Biochemist: A tryptophan on a helix stands out in this site on thioredoxin H2-2, a small redox protein from flowering plants. We have a nanobody to go with it, and both chains are numbered sequentially.

The target is: MMVINFTASWCGPCRTIEPAIKVLAAKFTDVIFVKIDVDELMSVSEEWKVQTMPTFVLVKKGMEVDKVVGAKKDELQRKIERQRF

The starting nanobody is: QVQLVESGGGSVQAGGSLRLSCAASGRPLSTYWTAWFRQAPGKERENVAVILPGGGSTYYAESVKGRFTISRDNAKNTVYLQMNSLKPEDTAVYYCAAFFLTPRDKPNYEEHFYWGQGTQVTVSS

Modelled complex:
């Protein structure tokens, strides 16, 4: 399973949630956390219609299974726990 | 269509190294997300490393970060997993996969998730 973090260098809430993302990565060691800078990978960001940052997309076998819009660390953890099989 | 063939598995003592190869035919891996997965007996298959298309940014599961390195050789259409400082917990069948990312709202996107047959890695203590 992957968690894709759509972020940007100019995004304050993205930087604020980074410590919580590191804690989640250490907790769910079987989950790959990918960070996509929307300014560097614009084609991927546009396909996913990302309008709010950060946006976290939970992906299994190349397909979106869930999404978290905004810096909502508790919602992200709950959704990871539900999907990580 | 993409066909993937893993090689390089085997037995090694704890602390040792192995390099896995995933040779692809059909289409260039540079256009796909490519990943290594592993499955230990009695456990679910888990993703251990990912390399992105194009520029080849790499990402790792925390359990292997600092020890494993994924890389791609476009000329050989091959993805590698360099495994260093191996532990008995790394014992598993390792699978290569190639895929596109699919948003939920794109329902006619065919599943482009291709698996290799797997290669066994055994790490003895």
């Amino acid at each position: 399973m992957m968690v894709i973090n759509f972020t940007a260098s100019w995004c304050g809430p993205c930087r604020t949630i980074e410590p919580a993302i590191k804690v989640l990565a250490a907790k769910f060691t079987d989950v790959i956390f990918v960070k996509i800078d929307v300014d560097e990978l614009m084609s991927v960001s546009e396909e996913w219609k990302v309008q709010t940052m950060p946006t976290f997309v939970l992906v299994k076998k190349g397909m979106e299974v869930d999404k978290v819009v905004g810096a909502k660390k508790d919602e992200l953890q709950r959704k990871i726990e539900r999907q990580r099989f | 269509q993409v066909q993937l063939v893993e090689s390089g598995g085997g037995s090694v003592q704890a602390g040792g190294s192995l390099r896995l190869s995933c040779a692809a035919s059909g289409r260039p891996l540079s256009t796909y997300w490519t990943a290594w997965f592993r499955q230990a007996p009695g456990k679910e298959r888990e993703n251990v490393a990912v390399i992105l298309p194009g520029g080849g940014s790499t990402y790792y599961a925390e359990s292997v970060k600092g020890r494993f390195t994924i890389s791609r050789d476009n000329a050989k259409n091959t993805v590698y997993l360099q495994m260093n400082s191996l532990k008995p917990e790394d014992t598993a069948v390792y699978y290569c996969a190639a895929f596109f990312l699919t948003p939920r709202d794109k329902p006619n996107y065919e599943e482009h998730f291709y698996w290799g047959q797997g290669t066994q890695v055994t790490v003895s203590s």

How do they meet?

Structural biologist: The binder's CDR3 lies against that tryptophan, Trp48, and along the target's Lys61 to Val65. The binder's Trp33, Val50 and Tyr59 cover a greasy patch of strands around target Met2, Ile32 and Val34. Every structure and every verdict on binding here is computed, not measured. Each round mutates the template, meaning the best design so far.

Biochemist: What does p.Tyr59Phe in CDR2 do?

Structural biologist: It ranks far higher and becomes the template. Tyr59 rests on target Val34 and hydrogen-bonds to the Lys35 backbone; Phe59 gives up that bond and packs against both residues. A plain ring may suit this patch better. Contacts shift elsewhere too: binder Tyr109 gains a hydrogen bond to the target's Glu64 backbone, and binder Glu111 reaches Lys61 and Met63.

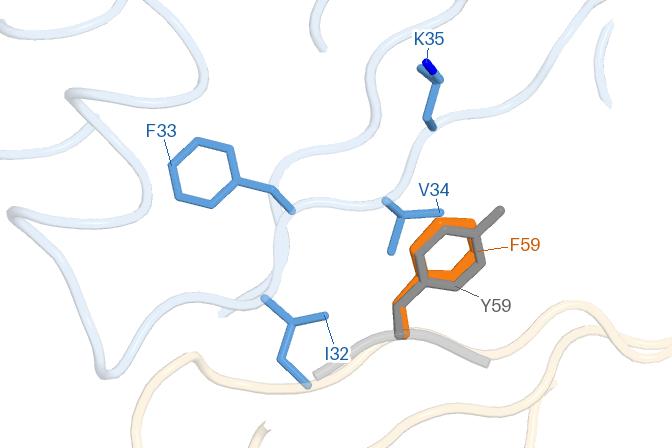
The p.Tyr59Phe site, with the old side chain gray, the new one orange, and target residues including Val34 and Lys35 blue. In every panel, a dashed line is a polar contact in that particular model; only those that persist from model to model count as bonds in the text.

Biochemist: And p.Leu101Asp in CDR3?

Structural biologist: Computed binding drops sharply. Leu101 nestles against target Ile4, Trp48 and Gly62, whereas the aspartate variant has no reliable pose. Burying a charge among those residues is probably costly.

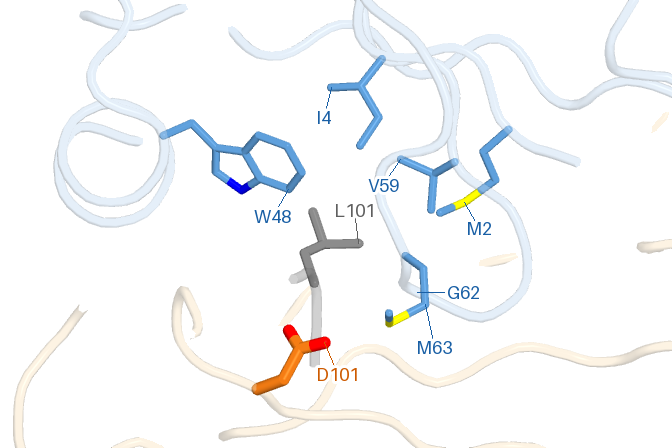
The p.Leu101Asp variant laid onto the template's pose, near target Ile4, Trp48 and Gly62.

Biochemist: What about p.Phe59Met with p.Leu101Thr?

Structural biologist: The pair ranks far lower, and its placement is uncertain. Methionine removes the ring from target Val34, and threonine offers Trp48 a shorter, more polar partner. Either could be responsible.

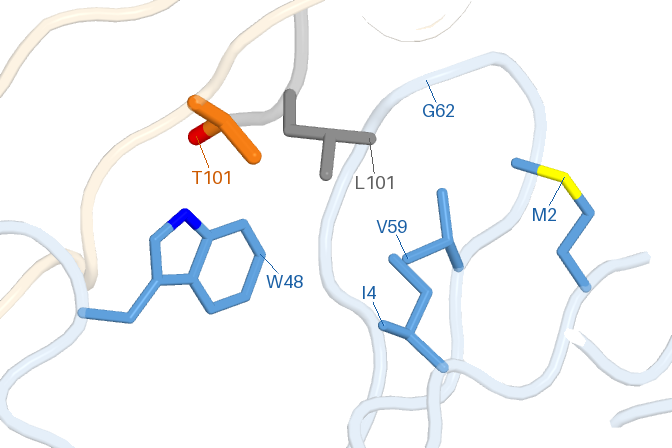
Close-up of p.Leu101Thr with target Ile4, Trp48 and Gly62.

Biochemist: Suppose we combine p.Phe59Asp and p.Thr102Tyr.

Structural biologist: Computed binding goes down steeply, with no dependable pose. Thr102 pairs its backbone with target Gly62 and Glu64 and leans on Met63. Tyrosine might crowd that pairing, while aspartate brings charge to the hydrophobic Val34.

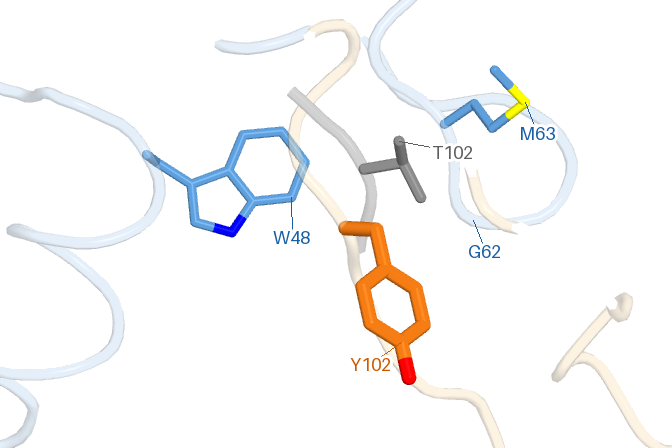
Close-up of p.Thr102Tyr with target Trp48, Gly62 and Met63.

Biochemist: How do p.Phe59Ile and p.Tyr109Phe fare?

Structural biologist: They rank much lower, and the binder finds no convincing position. Tyr109 in CDR3 touches target Met63 and bonds to the Glu64 backbone, which a phenylalanine side chain cannot do. Isoleucine also lacks the flat face of Phe59, so the cause stays open.

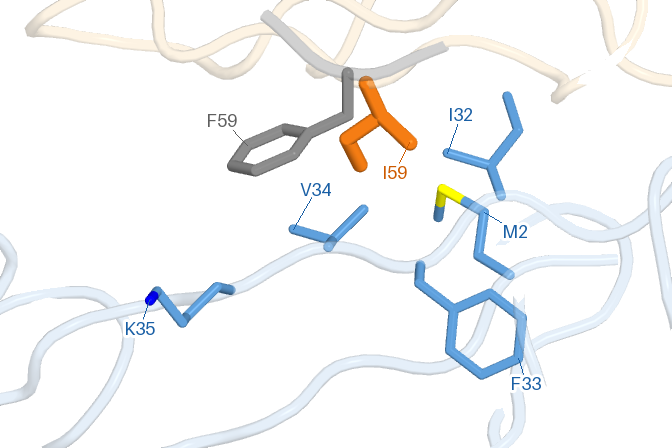
The p.Phe59Ile change laid onto the template's pose, beside target Val34 and Lys35.

Biochemist: Take p.Phe59Tyr with p.Thr102Ser.

Structural biologist: That ranks far below the template, without a trustworthy pose. The variant differs from the starting design, which does dock, only by Ser102. I infer that threonine's methyl group matters, perhaps by touching target Met63 or keeping the backbone extended.

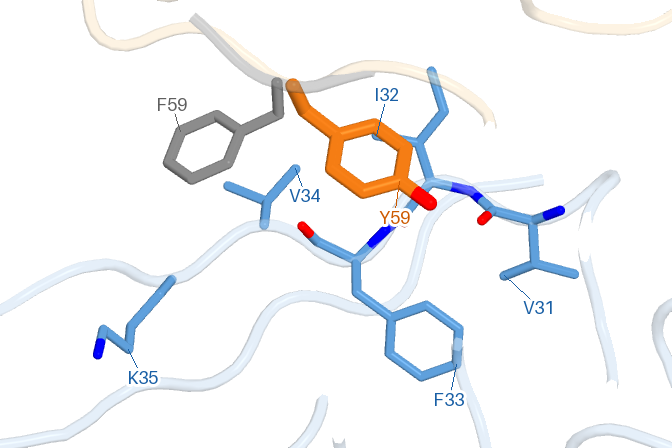
The p.Phe59Tyr change laid onto the template's pose, with target Val31 through Lys35.

Biochemist: What comes of p.Phe59Leu plus p.Phe99Asp?

Structural biologist: A large fall in computed binding, and no clear pose. Phe99 in CDR3 covers target Met2 and Gly62, unpromising surroundings for a carboxylate. But the ring on Val34 goes too, so I cannot divide the blame.

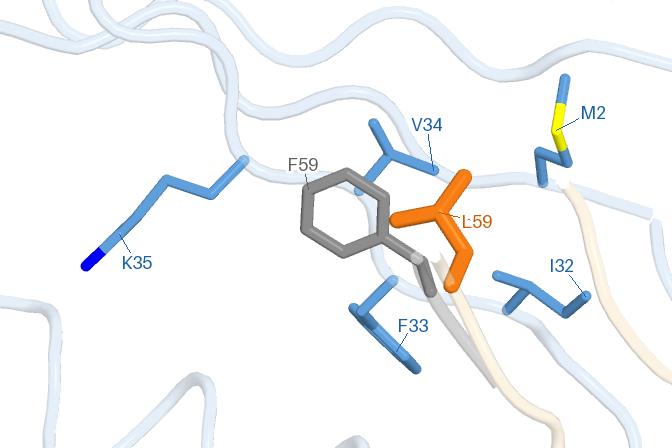
The p.Phe59Leu change laid onto the template's pose, near target Met2, Val34 and Lys35.

Biochemist: And p.Phe59Ile paired with p.Tyr109His?

Structural biologist: It ranks lower. The binder docks differently, with Ile59 against target Ile36 and Leu41 instead of Val34 and Lys35. His109 makes no lasting contact, whereas tyrosine reaches Met63 and Glu64. The new arrangement apparently compensates poorly.

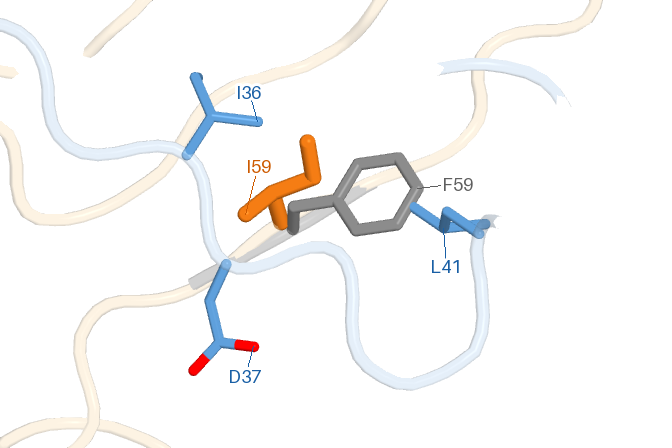
The p.Phe59Ile site, with the old binder laid onto the new pose near target Ile36, Asp37 and Leu41.

Biochemist: What happens with p.Leu101Tyr and p.Arg104Lys?

Structural biologist: Computed binding goes far down, and the pose is unresolved. Tyrosine may be too bulky for leucine's place by target Trp48. Arg104 lies along target Glu64 and Val65, making hydrogen bonds that involve backbone; lysine keeps its charge but not its shape.

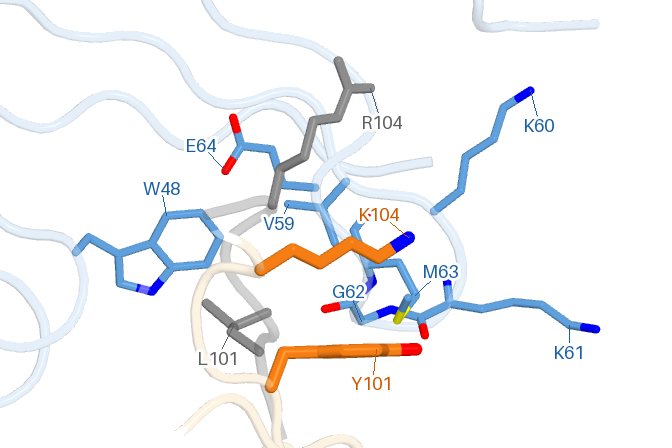
The p.Leu101Tyr and p.Arg104Lys variant laid onto the template's pose, near target Trp48 and Glu64.

Biochemist: How about p.Leu101Phe alone?

Structural biologist: It also ranks far lower, with no credible pose. Phenylalanine is hydrophobic, so greasiness alone seems insufficient. The space between target Ile4, Trp48 and Gly62 probably suits leucine's size and shape.

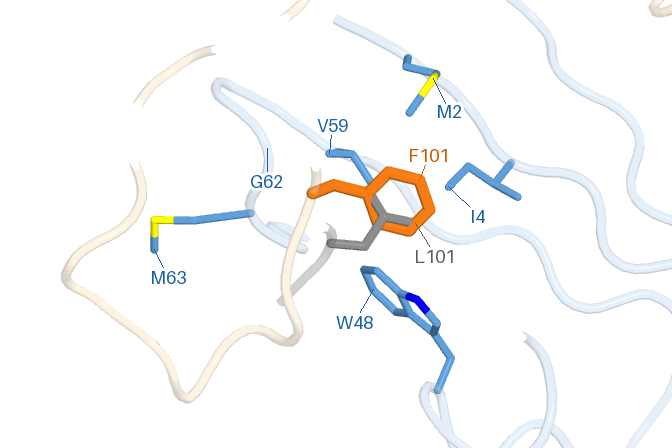
Close-up of p.Leu101Phe with target Ile4, Trp48 and Gly62.

Biochemist: Consider p.Phe59Leu with p.Pro103Ser.

Structural biologist: Down goes computed binding, by a wide margin, and the docking is uncertain. Pro103 sits on target Trp48, and serine would offer less nonpolar surface and a looser loop. Losing the Phe59 ring could equally explain it.

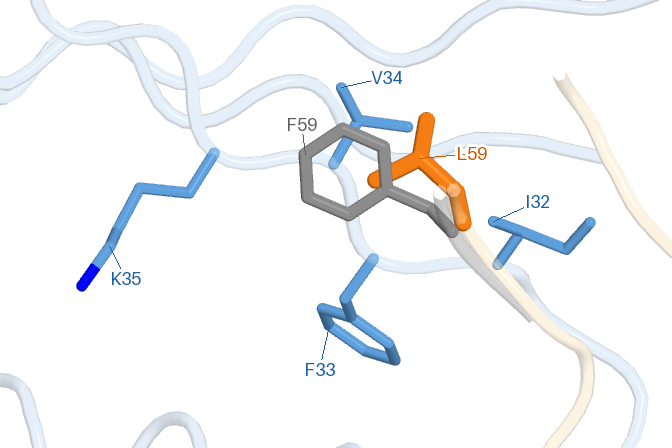
The p.Phe59Leu change laid onto the template's pose, with target Ile32 through Lys35.

Biochemist: And p.Phe59Tyr with p.Thr102Pro?

Structural biologist: They rank much lower, with no settled pose. Only Pro102 separates this from the starting design. Proline has no backbone NH to donate, so it likely disrupts the pairing with target Gly62 and Glu64.

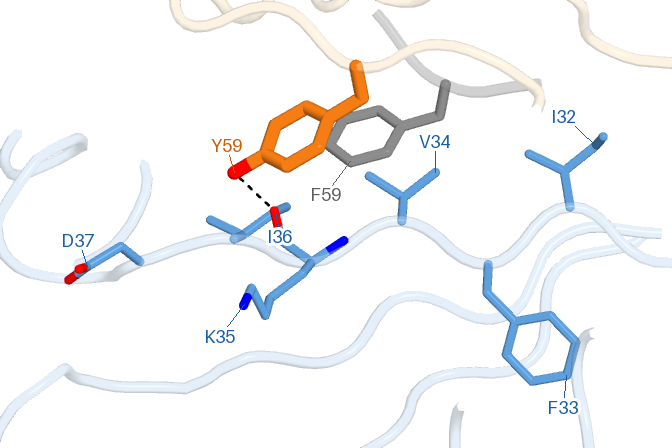
Close-up of p.Phe59Tyr with target Ile32 through Asp37.

Biochemist: What does p.Arg104Tyr give?

Structural biologist: A steep loss of computed binding, and no reliable placement. Arginine's long, positive side chain may suit the acidic target Glu64 better than a rigid ring does, although the template shows no salt bridge there.

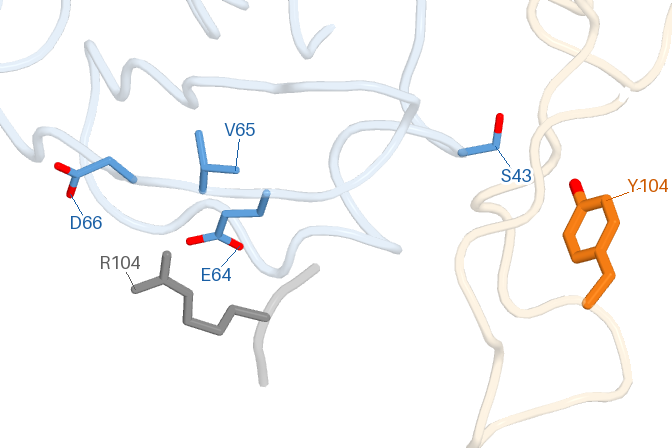
The p.Arg104Tyr variant laid onto the template's pose, near target Glu64, Val65 and Asp66.

Biochemist: What about p.Phe100His?

Structural biologist: The rank is essentially unchanged, so the template stays. Either side chain at this CDR3 position only grazes target Gly62, which may explain the indifference. Binder Glu111 loses touch with target Lys61 at no evident cost.

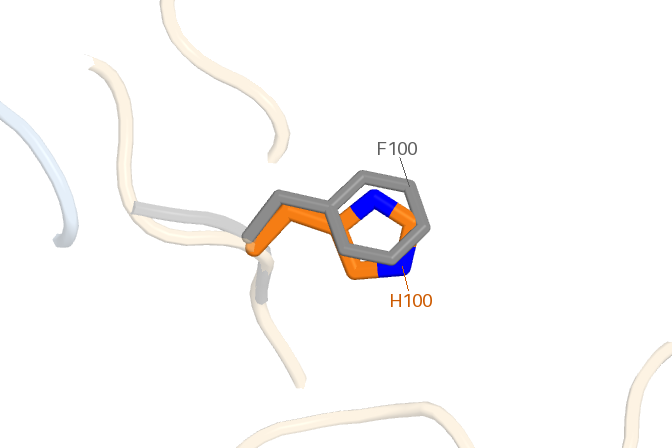
Close-up of p.Phe100His, with no target residue near enough to draw.

Biochemist: How do p.Thr102Val and p.Pro103Arg fare together?

Structural biologist: Computed binding goes up, and both enter the template. Valine, branched like threonine, keeps the backbone bonds to target Gly62 and Glu64 and the contact with Met63. Arg103 retains proline's contact with Trp48, adds a hydrogen bond to the target's Glu47 backbone, and lies against Lys49 despite their like charges.

Binder His112 now bonds to the target's Lys61 backbone and touches Met63. Meanwhile, binder Lys106 loses its salt bridge to Glu47, and Tyr109 its bond to Glu64. Neither mutation can take the credit alone.

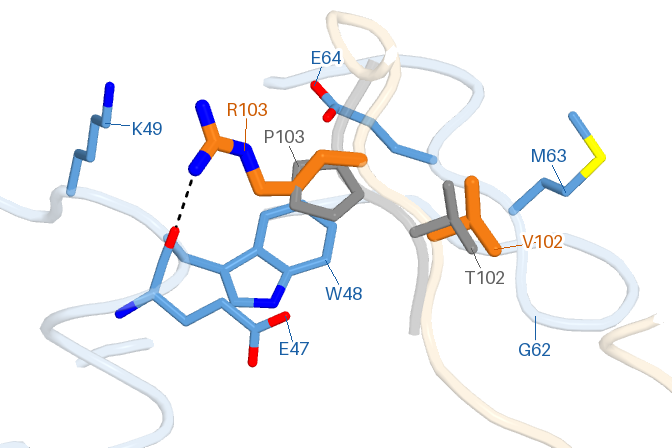
Close-up of p.Thr102Val and p.Pro103Arg with target Glu47 to Lys49 and Gly62 to Glu64.

Biochemist: And p.Tyr32Phe with p.Asn108Pro?

Structural biologist: Computed binding holds about level, and neither is kept. Binder positions 32 in CDR1 and 108 in CDR3 make no persistent target contact before or after, so there is probably little to gain or lose.

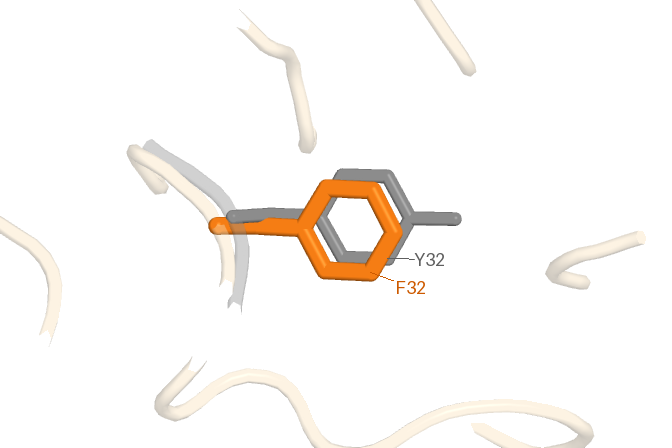
Close-up of p.Tyr32Phe, with no target residue close enough to show.

Biochemist: What does p.Arg104Tyr do on this template?

Structural biologist: It ranks far lower here too. The binder shifts to another pose, where Tyr104 leaves target Glu64, hydrogen-bonds to Asn5, Glu18 and the Phe33 backbone, and packs around Ile21 and Val34. One well-connected residue apparently cannot make up for displacing the original interface.

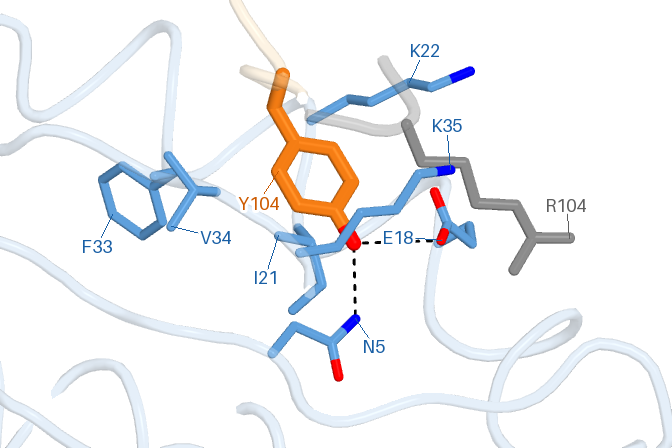
The p.Arg104Tyr site, with the old binder laid onto the new pose near target Asn5, Glu18, Ile21 and Phe33.

Biochemist: What about p.Phe113Gln in CDR3?

Structural biologist: Computed binding goes down. Phe113 rests against target Lys61, whereas glutamine hydrogen-bonds to its backbone. Neighbouring binder His112 loses its own bond there and its contact with Met63, so the exchange looks unprofitable.

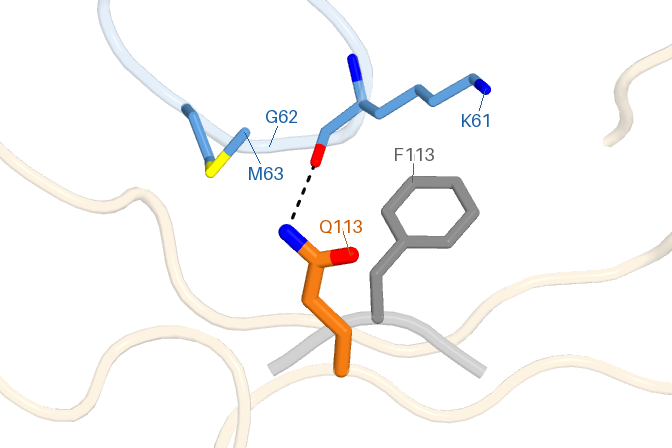
Close-up of p.Phe113Gln with target Lys61, Gly62 and Met63.

Biochemist: And p.Phe113Trp?

Structural biologist: That ranks much lower. Tryptophan touches target Gly62 as well as Lys61, but the His112 bond to Lys61 disappears. Farther off, binder Trp33 loses target Ile4, and binder Ser63 loses its backbone pairing with Thr29. The larger ring may nudge the whole binder out of position.

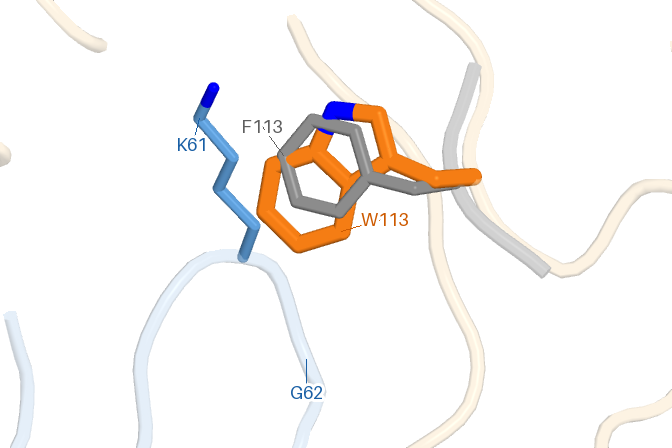
Close-up of p.Phe113Trp with target Lys61 and Gly62.

Biochemist: Which design comes out on top?

Structural biologist: The one carrying p.Tyr59Phe, p.Thr102Val and p.Pro103Arg. It ranks far above the start, though its predicted interface is only moderately confident.

Its sequence is: QVQLVESGGGSVQAGGSLRLSCAASGRPLSTYWTAWFRQAPGKERENVAVILPGGGSTFYAESVKGRFTISRDNAKNTVYLQMNSLKPEDTAVYYCAAFFLVRRDKPNYEEHFYWGQGTQVTVSS

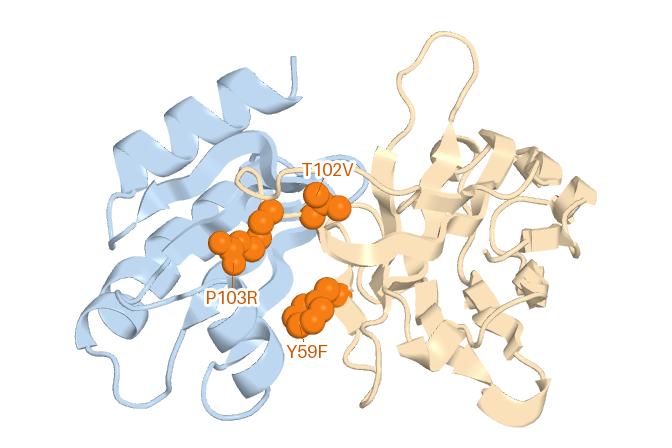
The final complex, with the target pale blue, the binder pale orange and side chains differing from the start as orange spheres.

Biochemist: So what does this target want from a binder?

Structural biologist: The predictions favor hydrophobic cover for the target's Met2, Ile4, Ile32 and Val34, supplied by binder Trp33, Val50, Phe59 and Phe99. At 59, phenylalanine beats tyrosine; other replacements fare poorly, but always alongside another mutation.

In CDR3, they favor leucine at 101 against target Trp48, and a small branched residue at 102 whose backbone pairs with Gly62 and Glu64. Arginine at 103 works in company with Val102. Arg104 along target Glu64 and Phe113 against Lys61 are worth keeping, while binder positions 32, 100 and 108 tolerate the changes tried.

They disfavor charge or aromatic bulk at 101, serine or proline at 102, tyrosine at 104, and glutamine or tryptophan at 113. A new local contact helps little in these predictions if the rest of the interface slips to make it.